Interviewer: The target is an ArsR family transcriptional regulator from Methylobacterium, possibly just one domain of it: MRVNHERRLLNKAAEARDYQISIRQKADASWPSDHSRLTALESTGHLQRIDLHDGPDGSVAVWQITAAGLSQLQALTSGAE

The starting binder is a nanobody, numbered sequentially along its chain: QVQLVESGGGLVQAGGSLRLSCAASRRDVYLVSMAWFRQAPGKEREFVAKIRMLNGRTTYGDSVKGRFTISRDNAEYLVYLQMDSLKPEDTAVYYCAAQDTVSLSVSPEAFDYWGQGTQVTVSS

Here is the predicted structure of the unmutated complex.
Amino acid sequence: MRVNHERRLLNKAAEARDYQISIRQKADASWPSDHSRLTALESTGHLQRIDLHDGPDGSVAVWQITAAGLSQLQALTSGAE
Amino acid sequence: QVQLVESGGGLVQAGGSLRLSCAASRRDVYLVSMAWFRQAPGKEREFVAKIRMLNGRTTYGDSVKGRFTISRDNAEYLVYLQMDSLKPEDTAVYYCAAQDTVSLSVSPEAFDYWGQGTQVTVSS
Repeated sequence: MRVNHERRLLNKAAEARDYQISIRQKADASWPSDHSRLTALESTGHLQRIDLHDGPDGSVAVWQITAAGLSQLQALTSGAE
Repeated sequence: QVQLVESGGGLVQAGGSLRLSCAASRRDVYLVSMAWFRQAPGKEREFVAKIRMLNGRTTYGDSVKGRFTISRDNAEYLVYLQMDSLKPEDTAVYYCAAQDTVSLSVSPEAFDYWGQGTQVTVSS
């Protein structure tokens, strides 16, 4: 079974009240694997990064889904049948 | 280009109900949200309700919460406004509006497309 990570991550952002998805890097640790996926969705215009907070407890990156991301999510959902 | 057409306006007695419809032509843009605004004579346009077209999440203005319900057709750019427990202060021209960008704002400036409006008159 193959997980469609693009659909999963876009859906998380679309379902959020503020259209946002975030990910945390704990201090002195690597970013979780979804960070590279979110960065890829940013590079294709489906997400827009709106914040990156660095603090003593680690970093938080925040993206907002774009209209292109919503359109892509709709296409992925319609094609999943 | 998107064209929005409202329907369902009219005269109704206080305490009554009315259902507005708005149809959007889908051409070359993805509509993110659709909304209803209203404007009484001499007043600014007031936000009434907004619905996200992908997942149906709704937002309401404080003056209509619990009385009005916005909804959408699953397969179409077609939205409804069910107005229950109507009051004379609900008398206004009701406008359908749409956004083709992602925004949390409910101010009229955040909406790219507008209908011509439909009159709702609530008599006492």

Designer: Every structure and outcome here comes from computational prediction, and none from laboratory measurement.

Interviewer: The first variant is Arg52Tyr/Asp100Trp. Arg52, in the binder's CDR2, hydrogen-bonds to the backbone of target Ala16 and Arg17, and both bonds to and leans against target Tyr19. Asp100, in CDR3, grazes target Ala67. What happens?

Designer: It underperforms badly in silico, and the binder cannot be placed reliably. Losing the arginine's hydrogen bonds is a plausible cause, but the bulky tryptophan arrives at the same time, so the blame can't be assigned.

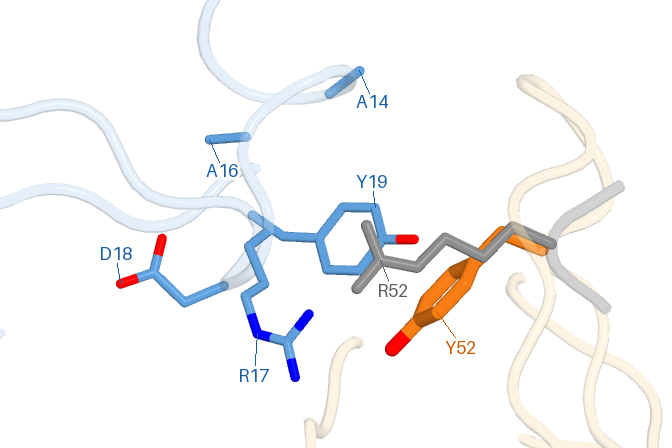
Arg52Tyr near target Ala16, Arg17 and Tyr19, with the old side chain in gray, the new one in orange and target residues in blue. Here and below, any dashes link polar atoms that lie close in one sampled model; the description keeps to bonds found in a majority of the models.

Interviewer: What about Leu54Phe? This CDR2 leucine rests against Leu73 and Gln74 on a target helix.

Designer: Predicted binding is improved, and this variant becomes the incumbent. The phenylalanine contacts target Ala14, Leu70 and Leu73, while binder Asn55 gains a hydrogen bond to target Glu15. The ring probably suits this spot because it spans a patch of nonpolar side chains.

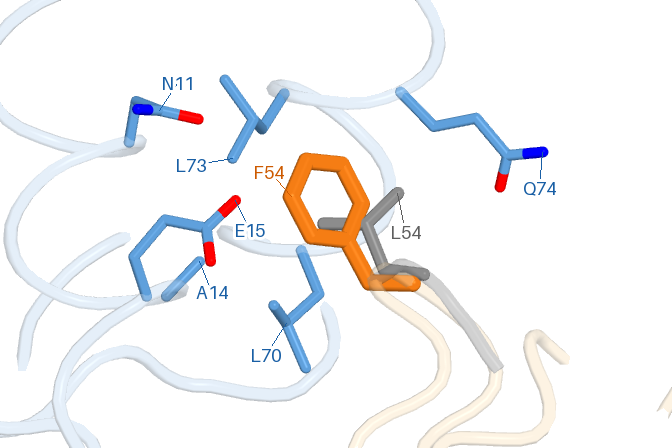
Leu54Phe among target Ala14, Leu70, Leu73 and Gln74.

Interviewer: In CDR1, Tyr30 lies against target Leu70 and Ser71. How does Tyr30Ser fare?

Designer: It comes out far behind in the prediction. Serine only brushes target Ser71 and loses Leu70. It keeps a hydroxyl, but seems too short to cover the helix surface as the ring does.

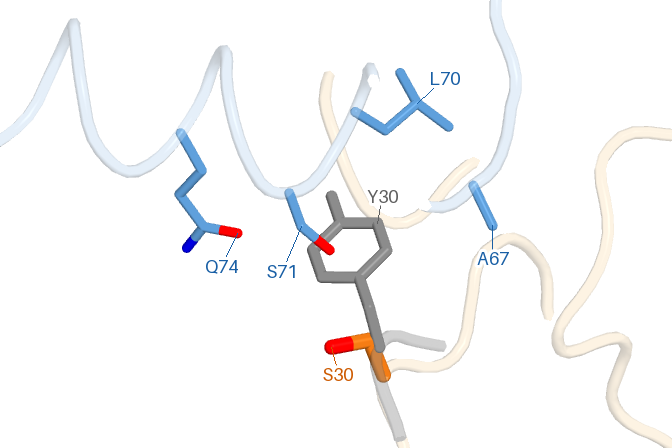
Tyr30Ser beside target Leu70 and Ser71.

Interviewer: Next is Asp100Thr, at the aspartate that just skims target Ala67.

Designer: Computed binding goes up, so Thr100 joins Phe54 in the incumbent. Threonine makes the same marginal contact, which leaves the gain unexplained by contacts. Removing a negative charge at the edge of the interface may help, or the CDR3 loop may settle differently.

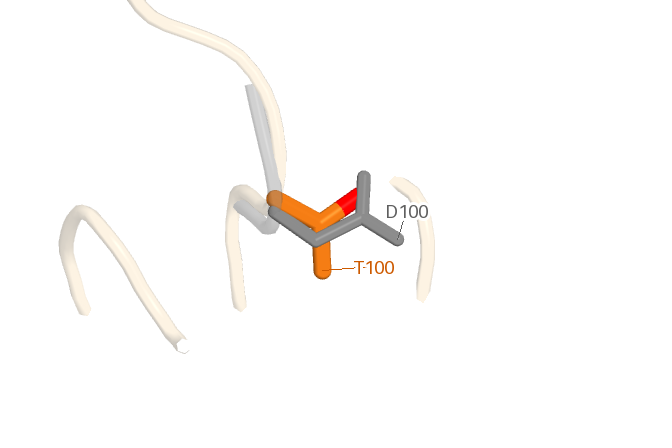
Asp100Thr, with no target residue near enough to be drawn.

Interviewer: And Arg52Gln by itself? That is the arginine bonded to target Tyr19 and to the backbone of Ala16 and Arg17.

Designer: Predicted binding is sharply reduced, and no dependable arrangement of the complex emerges. Glutamine can donate hydrogen bonds, but it is shorter and uncharged. I infer that this target loop needs arginine's reach and its broad guanidinium group.

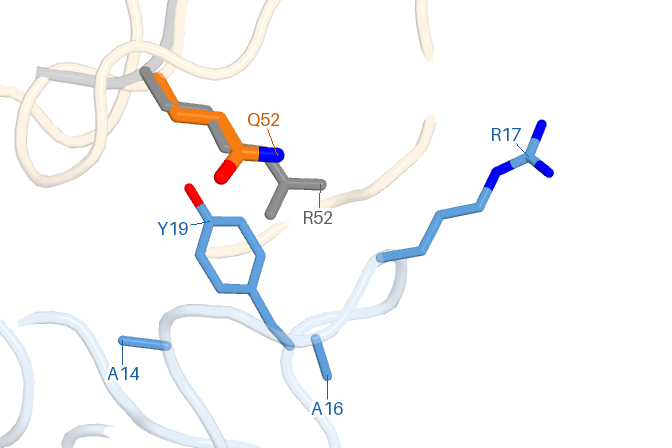
Arg52Gln facing target Ala16, Arg17 and Tyr19.

Interviewer: Take Tyr30Phe/Val32Phe, both in CDR1. The tyrosine covers target Leu70 and Ser71, and the valine sits against target Ala67 and Leu70.

Designer: The pair falls far behind the incumbent in the prediction, with the binder's position left uncertain. A ring at 32 may be too large for the space by the helix, or the tyrosine's hydroxyl may matter. This variant can't separate the two.

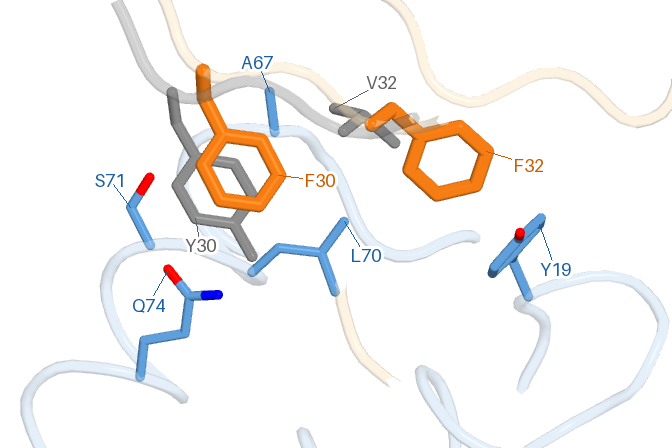
Tyr30Phe/Val32Phe near target Ala67, Leu70 and Ser71.

Interviewer: What does Tyr30Pro do to the same tyrosine's hold on target Leu70 and Ser71?

Designer: It underperforms in silico, though less severely than serine. Proline keeps only a faint touch on target Ser71, so the lost ring surface is again the likely cost. The contacts don't say why proline is the milder change.

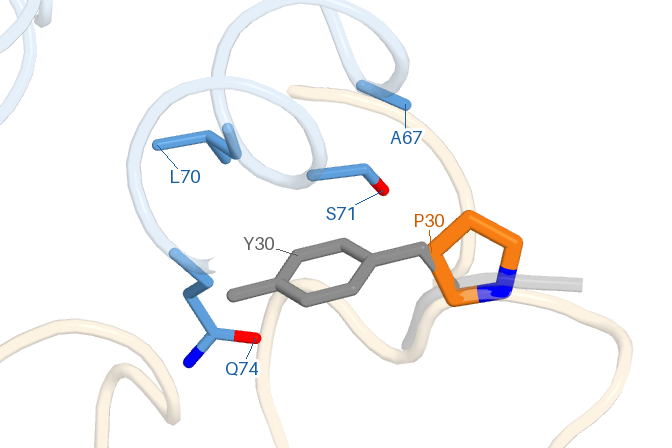
Tyr30Pro beside target Leu70 and Ser71.

Interviewer: Val106, in CDR3, has no consistent contact with the target. What comes of Val106Asp?

Designer: Predicted binding is essentially unchanged, and the incumbent keeps its valine. The aspartate doesn't engage the target either, which is presumably why even a new charge is tolerated.

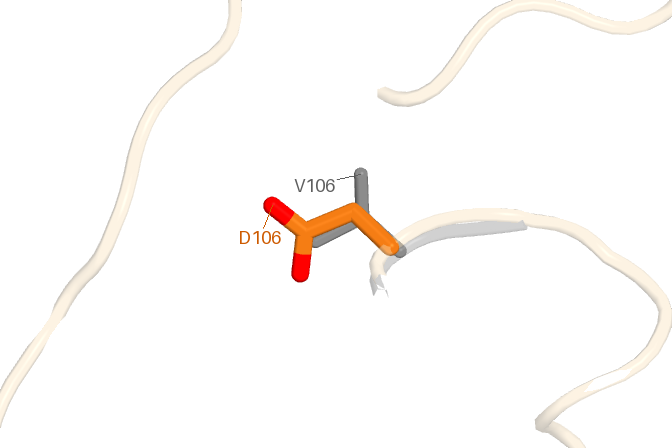
Val106Asp, with no target residue in drawing range.

Interviewer: And Val29Thr? This CDR1 valine neighbors Tyr30 but makes no lasting target contact itself.

Designer: It comes out about level in the prediction and isn't carried forward. Threonine has nearly the shape of valine and also stays off the target, so there is little for the interface to notice.

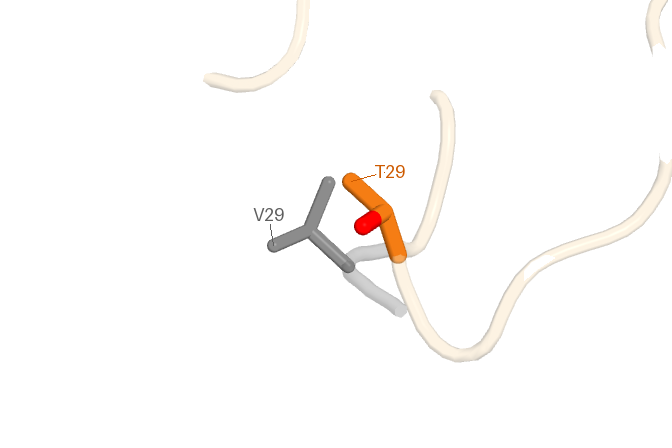
Val29Thr, with no target residue close enough to show.

Interviewer: Now Val102Leu. The CDR3 valine nestles against target Tyr19, Gln64 and Thr66.

Designer: Computed binding goes down steeply, and the prediction finds no convincing way to dock the binder. Leucine is just as nonpolar, but it is longer and branches farther from the backbone. That suggests a snug site where shape matters as well as hydrophobicity.

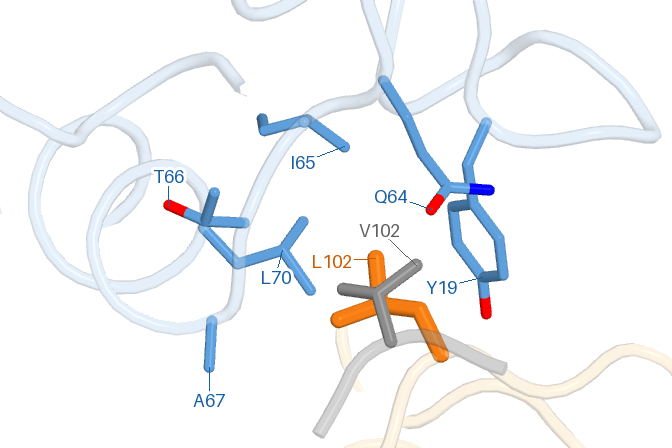
Val102Leu among target Tyr19, Gln64 and Thr66.

Interviewer: Farther along CDR3, Leu104 lies against target Asp18 and Tyr19. How about Leu104Asn?

Designer: This one comes out behind in the prediction. Asparagine makes only glancing contact with target Arg17, Asp18 and Tyr19. Although similar in size, a polar amide is probably a poorer partner for the tyrosine ring, and it picks up no hydrogen bond in exchange.

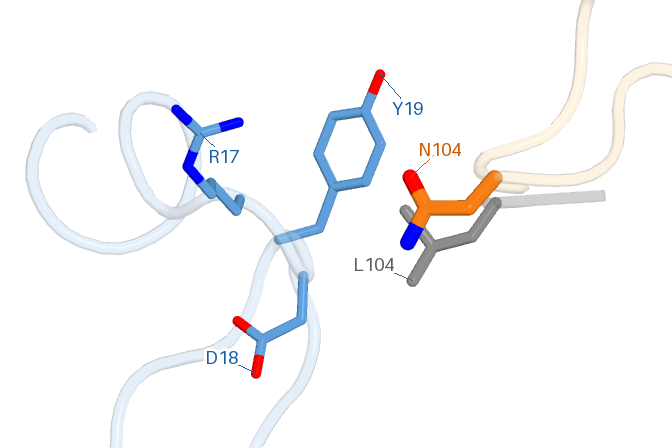
Leu104Asn near target Arg17, Asp18 and Tyr19.

Interviewer: The incumbent's Thr100 only grazes target Ala67. What happens with Thr100Gly?

Designer: Computed binding stays about the same, so threonine remains. Glycine still skims target Ala67, and binder Phe54 gains contact with target Leu70. Since having no side chain does about as well, the earlier gain probably came from removing aspartate more than from anything threonine adds.

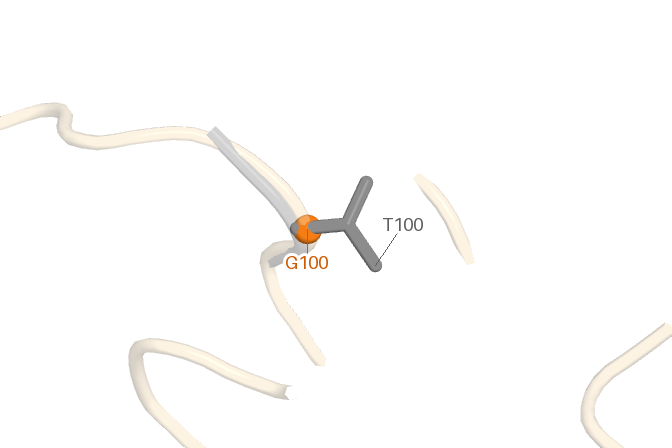
Thr100Gly, with no target residue near enough to appear.

Interviewer: Then Val32Ile, where the valine meets target Ala67 and Leu70.

Designer: Predicted binding is reduced. Isoleucine touches the same target residues, so the contacts alone don't account for it. Its extra carbon may crowd a close fit against the helix, which would also agree with the result for the pair containing Phe32.

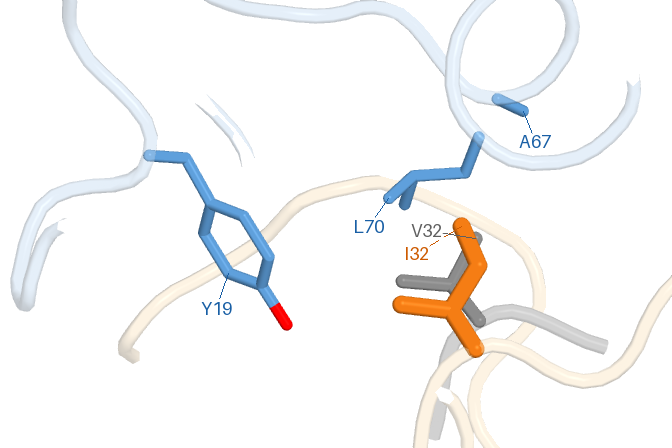
Val32Ile against target Ala67 and Leu70.

Interviewer: How does Tyr30Val compare, given the tyrosine's contacts with target Leu70 and Ser71?

Designer: It underperforms by a wide margin in silico. Valine rests on target Ser71 but misses Leu70, and binder Val32 loses its contact with target Ala67. A small nonpolar group apparently can't stand in for the ring, which may also help seat the rest of CDR1.

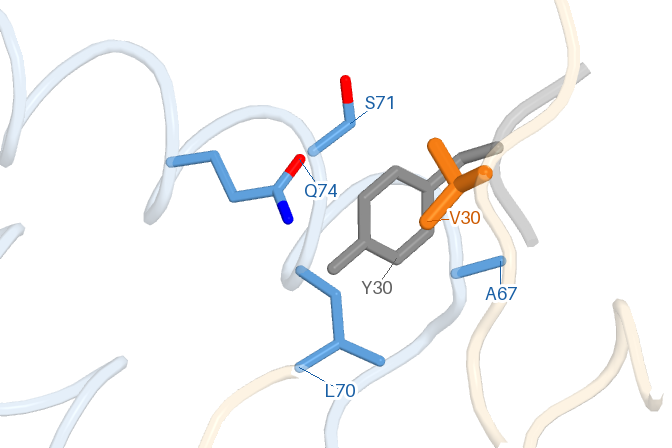
Tyr30Val near target Ala67, Leu70 and Ser71.

Interviewer: Consider Leu31Ile/Phe54Ile. Leu31, in CDR1, has no regular target contact, and in the incumbent Phe54 sits against target Ala14 and Leu73.

Designer: The pair outperforms the incumbent in silico, and both replacements are carried forward. Ile31 stays off the target, while Ile54 contacts target Leu70, Leu73 and Gln74. Binder Asn55 trades its hydrogen bond to target Glu15 for one to the backbone of Ala14. Isoleucine may fit the helix face well at 54, but Ile31 could also be shaping CDR1, so neither gets sole credit.

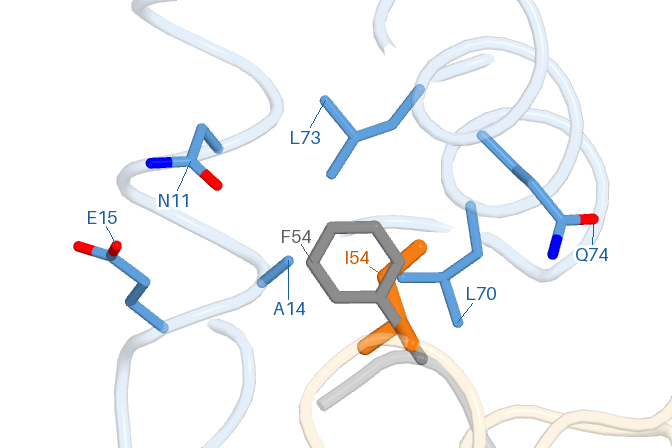
Phe54Ile among target Ala14, Leu70, Leu73 and Gln74.

Interviewer: What of Arg52Leu? The arginine still bonds to the backbone of target Ala16 and Arg17, and bonds to and lies along Tyr19.

Designer: Computed binding goes down a long way. Leucine keeps the nonpolar contact with target Tyr19 but can't form the hydrogen bonds. Binder Arg57 picks up a bond to the backbone of target Ala16, evidently too little to compensate. The polar tip of Arg52 appears to be what this loop depends on.

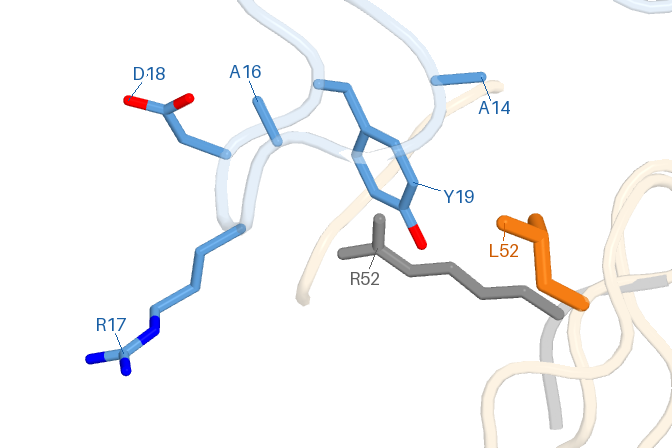
Arg52Leu facing target Ala16, Arg17 and Tyr19.

Interviewer: In the present incumbent, Tyr30 reaches target Gln74 as well as Leu70 and Ser71. What about Tyr30Arg?

Designer: Predicted binding is greatly reduced, and the binder has no well-defined placement. Arginine has the length, but a flexible, charged chain is probably a poor substitute for a flat ring on this uncharged surface.

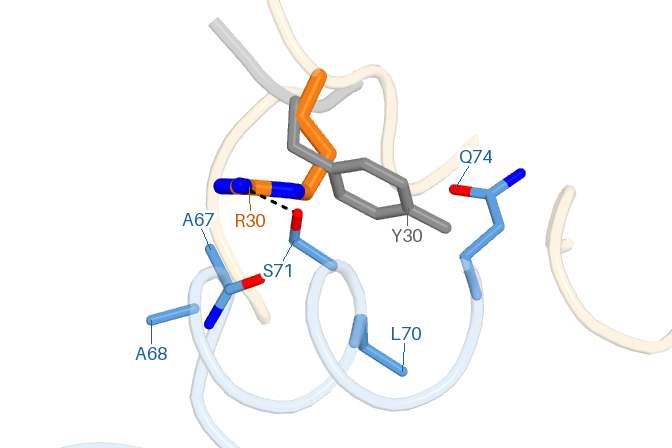
Tyr30Arg near target Leu70, Ser71 and Gln74.

Interviewer: Asn55, in CDR2, hydrogen-bonds to the backbone of target Ala14. How does Asn55Asp do?

Designer: It lands far behind in the prediction. Aspartate only brushes target Ala14 and Glu15. Binder Arg52 gains a bond to the Ala14 backbone, but binder Tyr30 and Ile54 both lose target Gln74. Aspartate's side chain can't donate a hydrogen bond to a backbone carbonyl, and its charge may be repelled by Glu15.

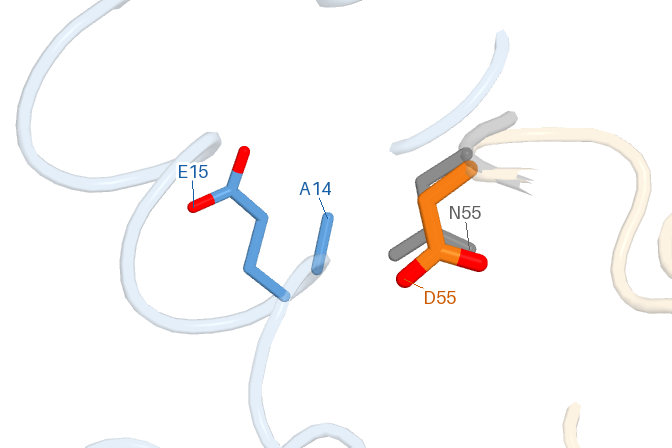
Asn55Asp beside target Ala14 and Glu15.

Interviewer: And Asn55Ser/Val102Ile? That changes the asparagine bonded to the backbone of target Ala14, along with the valine against target Tyr19, Gln64 and Thr66.

Designer: The variant underperforms heavily in silico. Ser55 rests against target Glu15 without the Ala14 bond. Ile102 keeps target Tyr19 and Thr66 but swaps Gln64 for Leu70, and binder Val32 loses target Ala67. Serine may be too short and isoleucine too bulky, though their effects can't be told apart here.

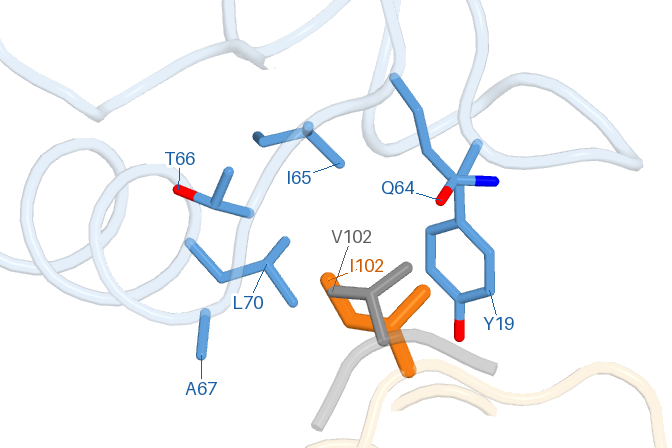
Val102Ile among target Tyr19, Gln64, Thr66 and Leu70.

Interviewer: Which design is best overall?

Designer: The one carrying Leu31Ile/Leu54Ile/Asp100Thr relative to the start. It comes out far ahead of the starting nanobody in the prediction, and its interface is modelled with confidence.

Its sequence is: QVQLVESGGGLVQAGGSLRLSCAASRRDVYIVSMAWFRQAPGKEREFVAKIRMINGRTTYGDSVKGRFTISRDNAEYLVYLQMDSLKPEDTAVYYCAAQTTVSLSVSPEAFDYWGQGTQVTVSS

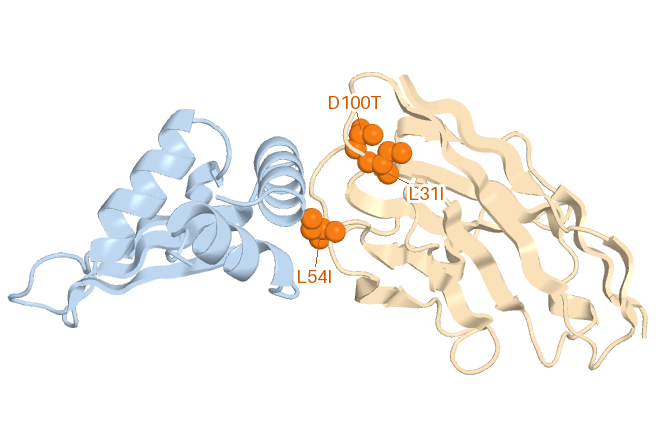
The whole final complex, with the target in pale blue, the binder in pale orange and the side chains that differ from the start as orange spheres.

Interviewer: So what does this target want from a binder?

Designer: The predictions favor nonpolar cover for the target helix from Ala67 to Gln74. On the binder, that means tyrosine's ring at 30, a compact valine at 32 and a hydrophobic residue at 54, where isoleucine does best, in company with Ile31.

Along the target stretch from Ala14 to Tyr19, they favor hydrogen-bond donors: binder Arg52 for Tyr19 and the backbone of Ala16 and Arg17, and binder Asn55 for the backbone of Ala14. Binder Arg57 also bonds to the backbone of target Glu15, though no variant tests it. Around target Tyr19, CDR3 does best with a small, branched valine at 102 and a nonpolar leucine at 104.

The predictions argue against replacing Arg52, putting small or charged residues at 30, enlarging 32 or 102, making 104 polar, or having aspartate at 55 or 100. Binder positions 29 and 106 lie off the interface and tolerate the replacements tried.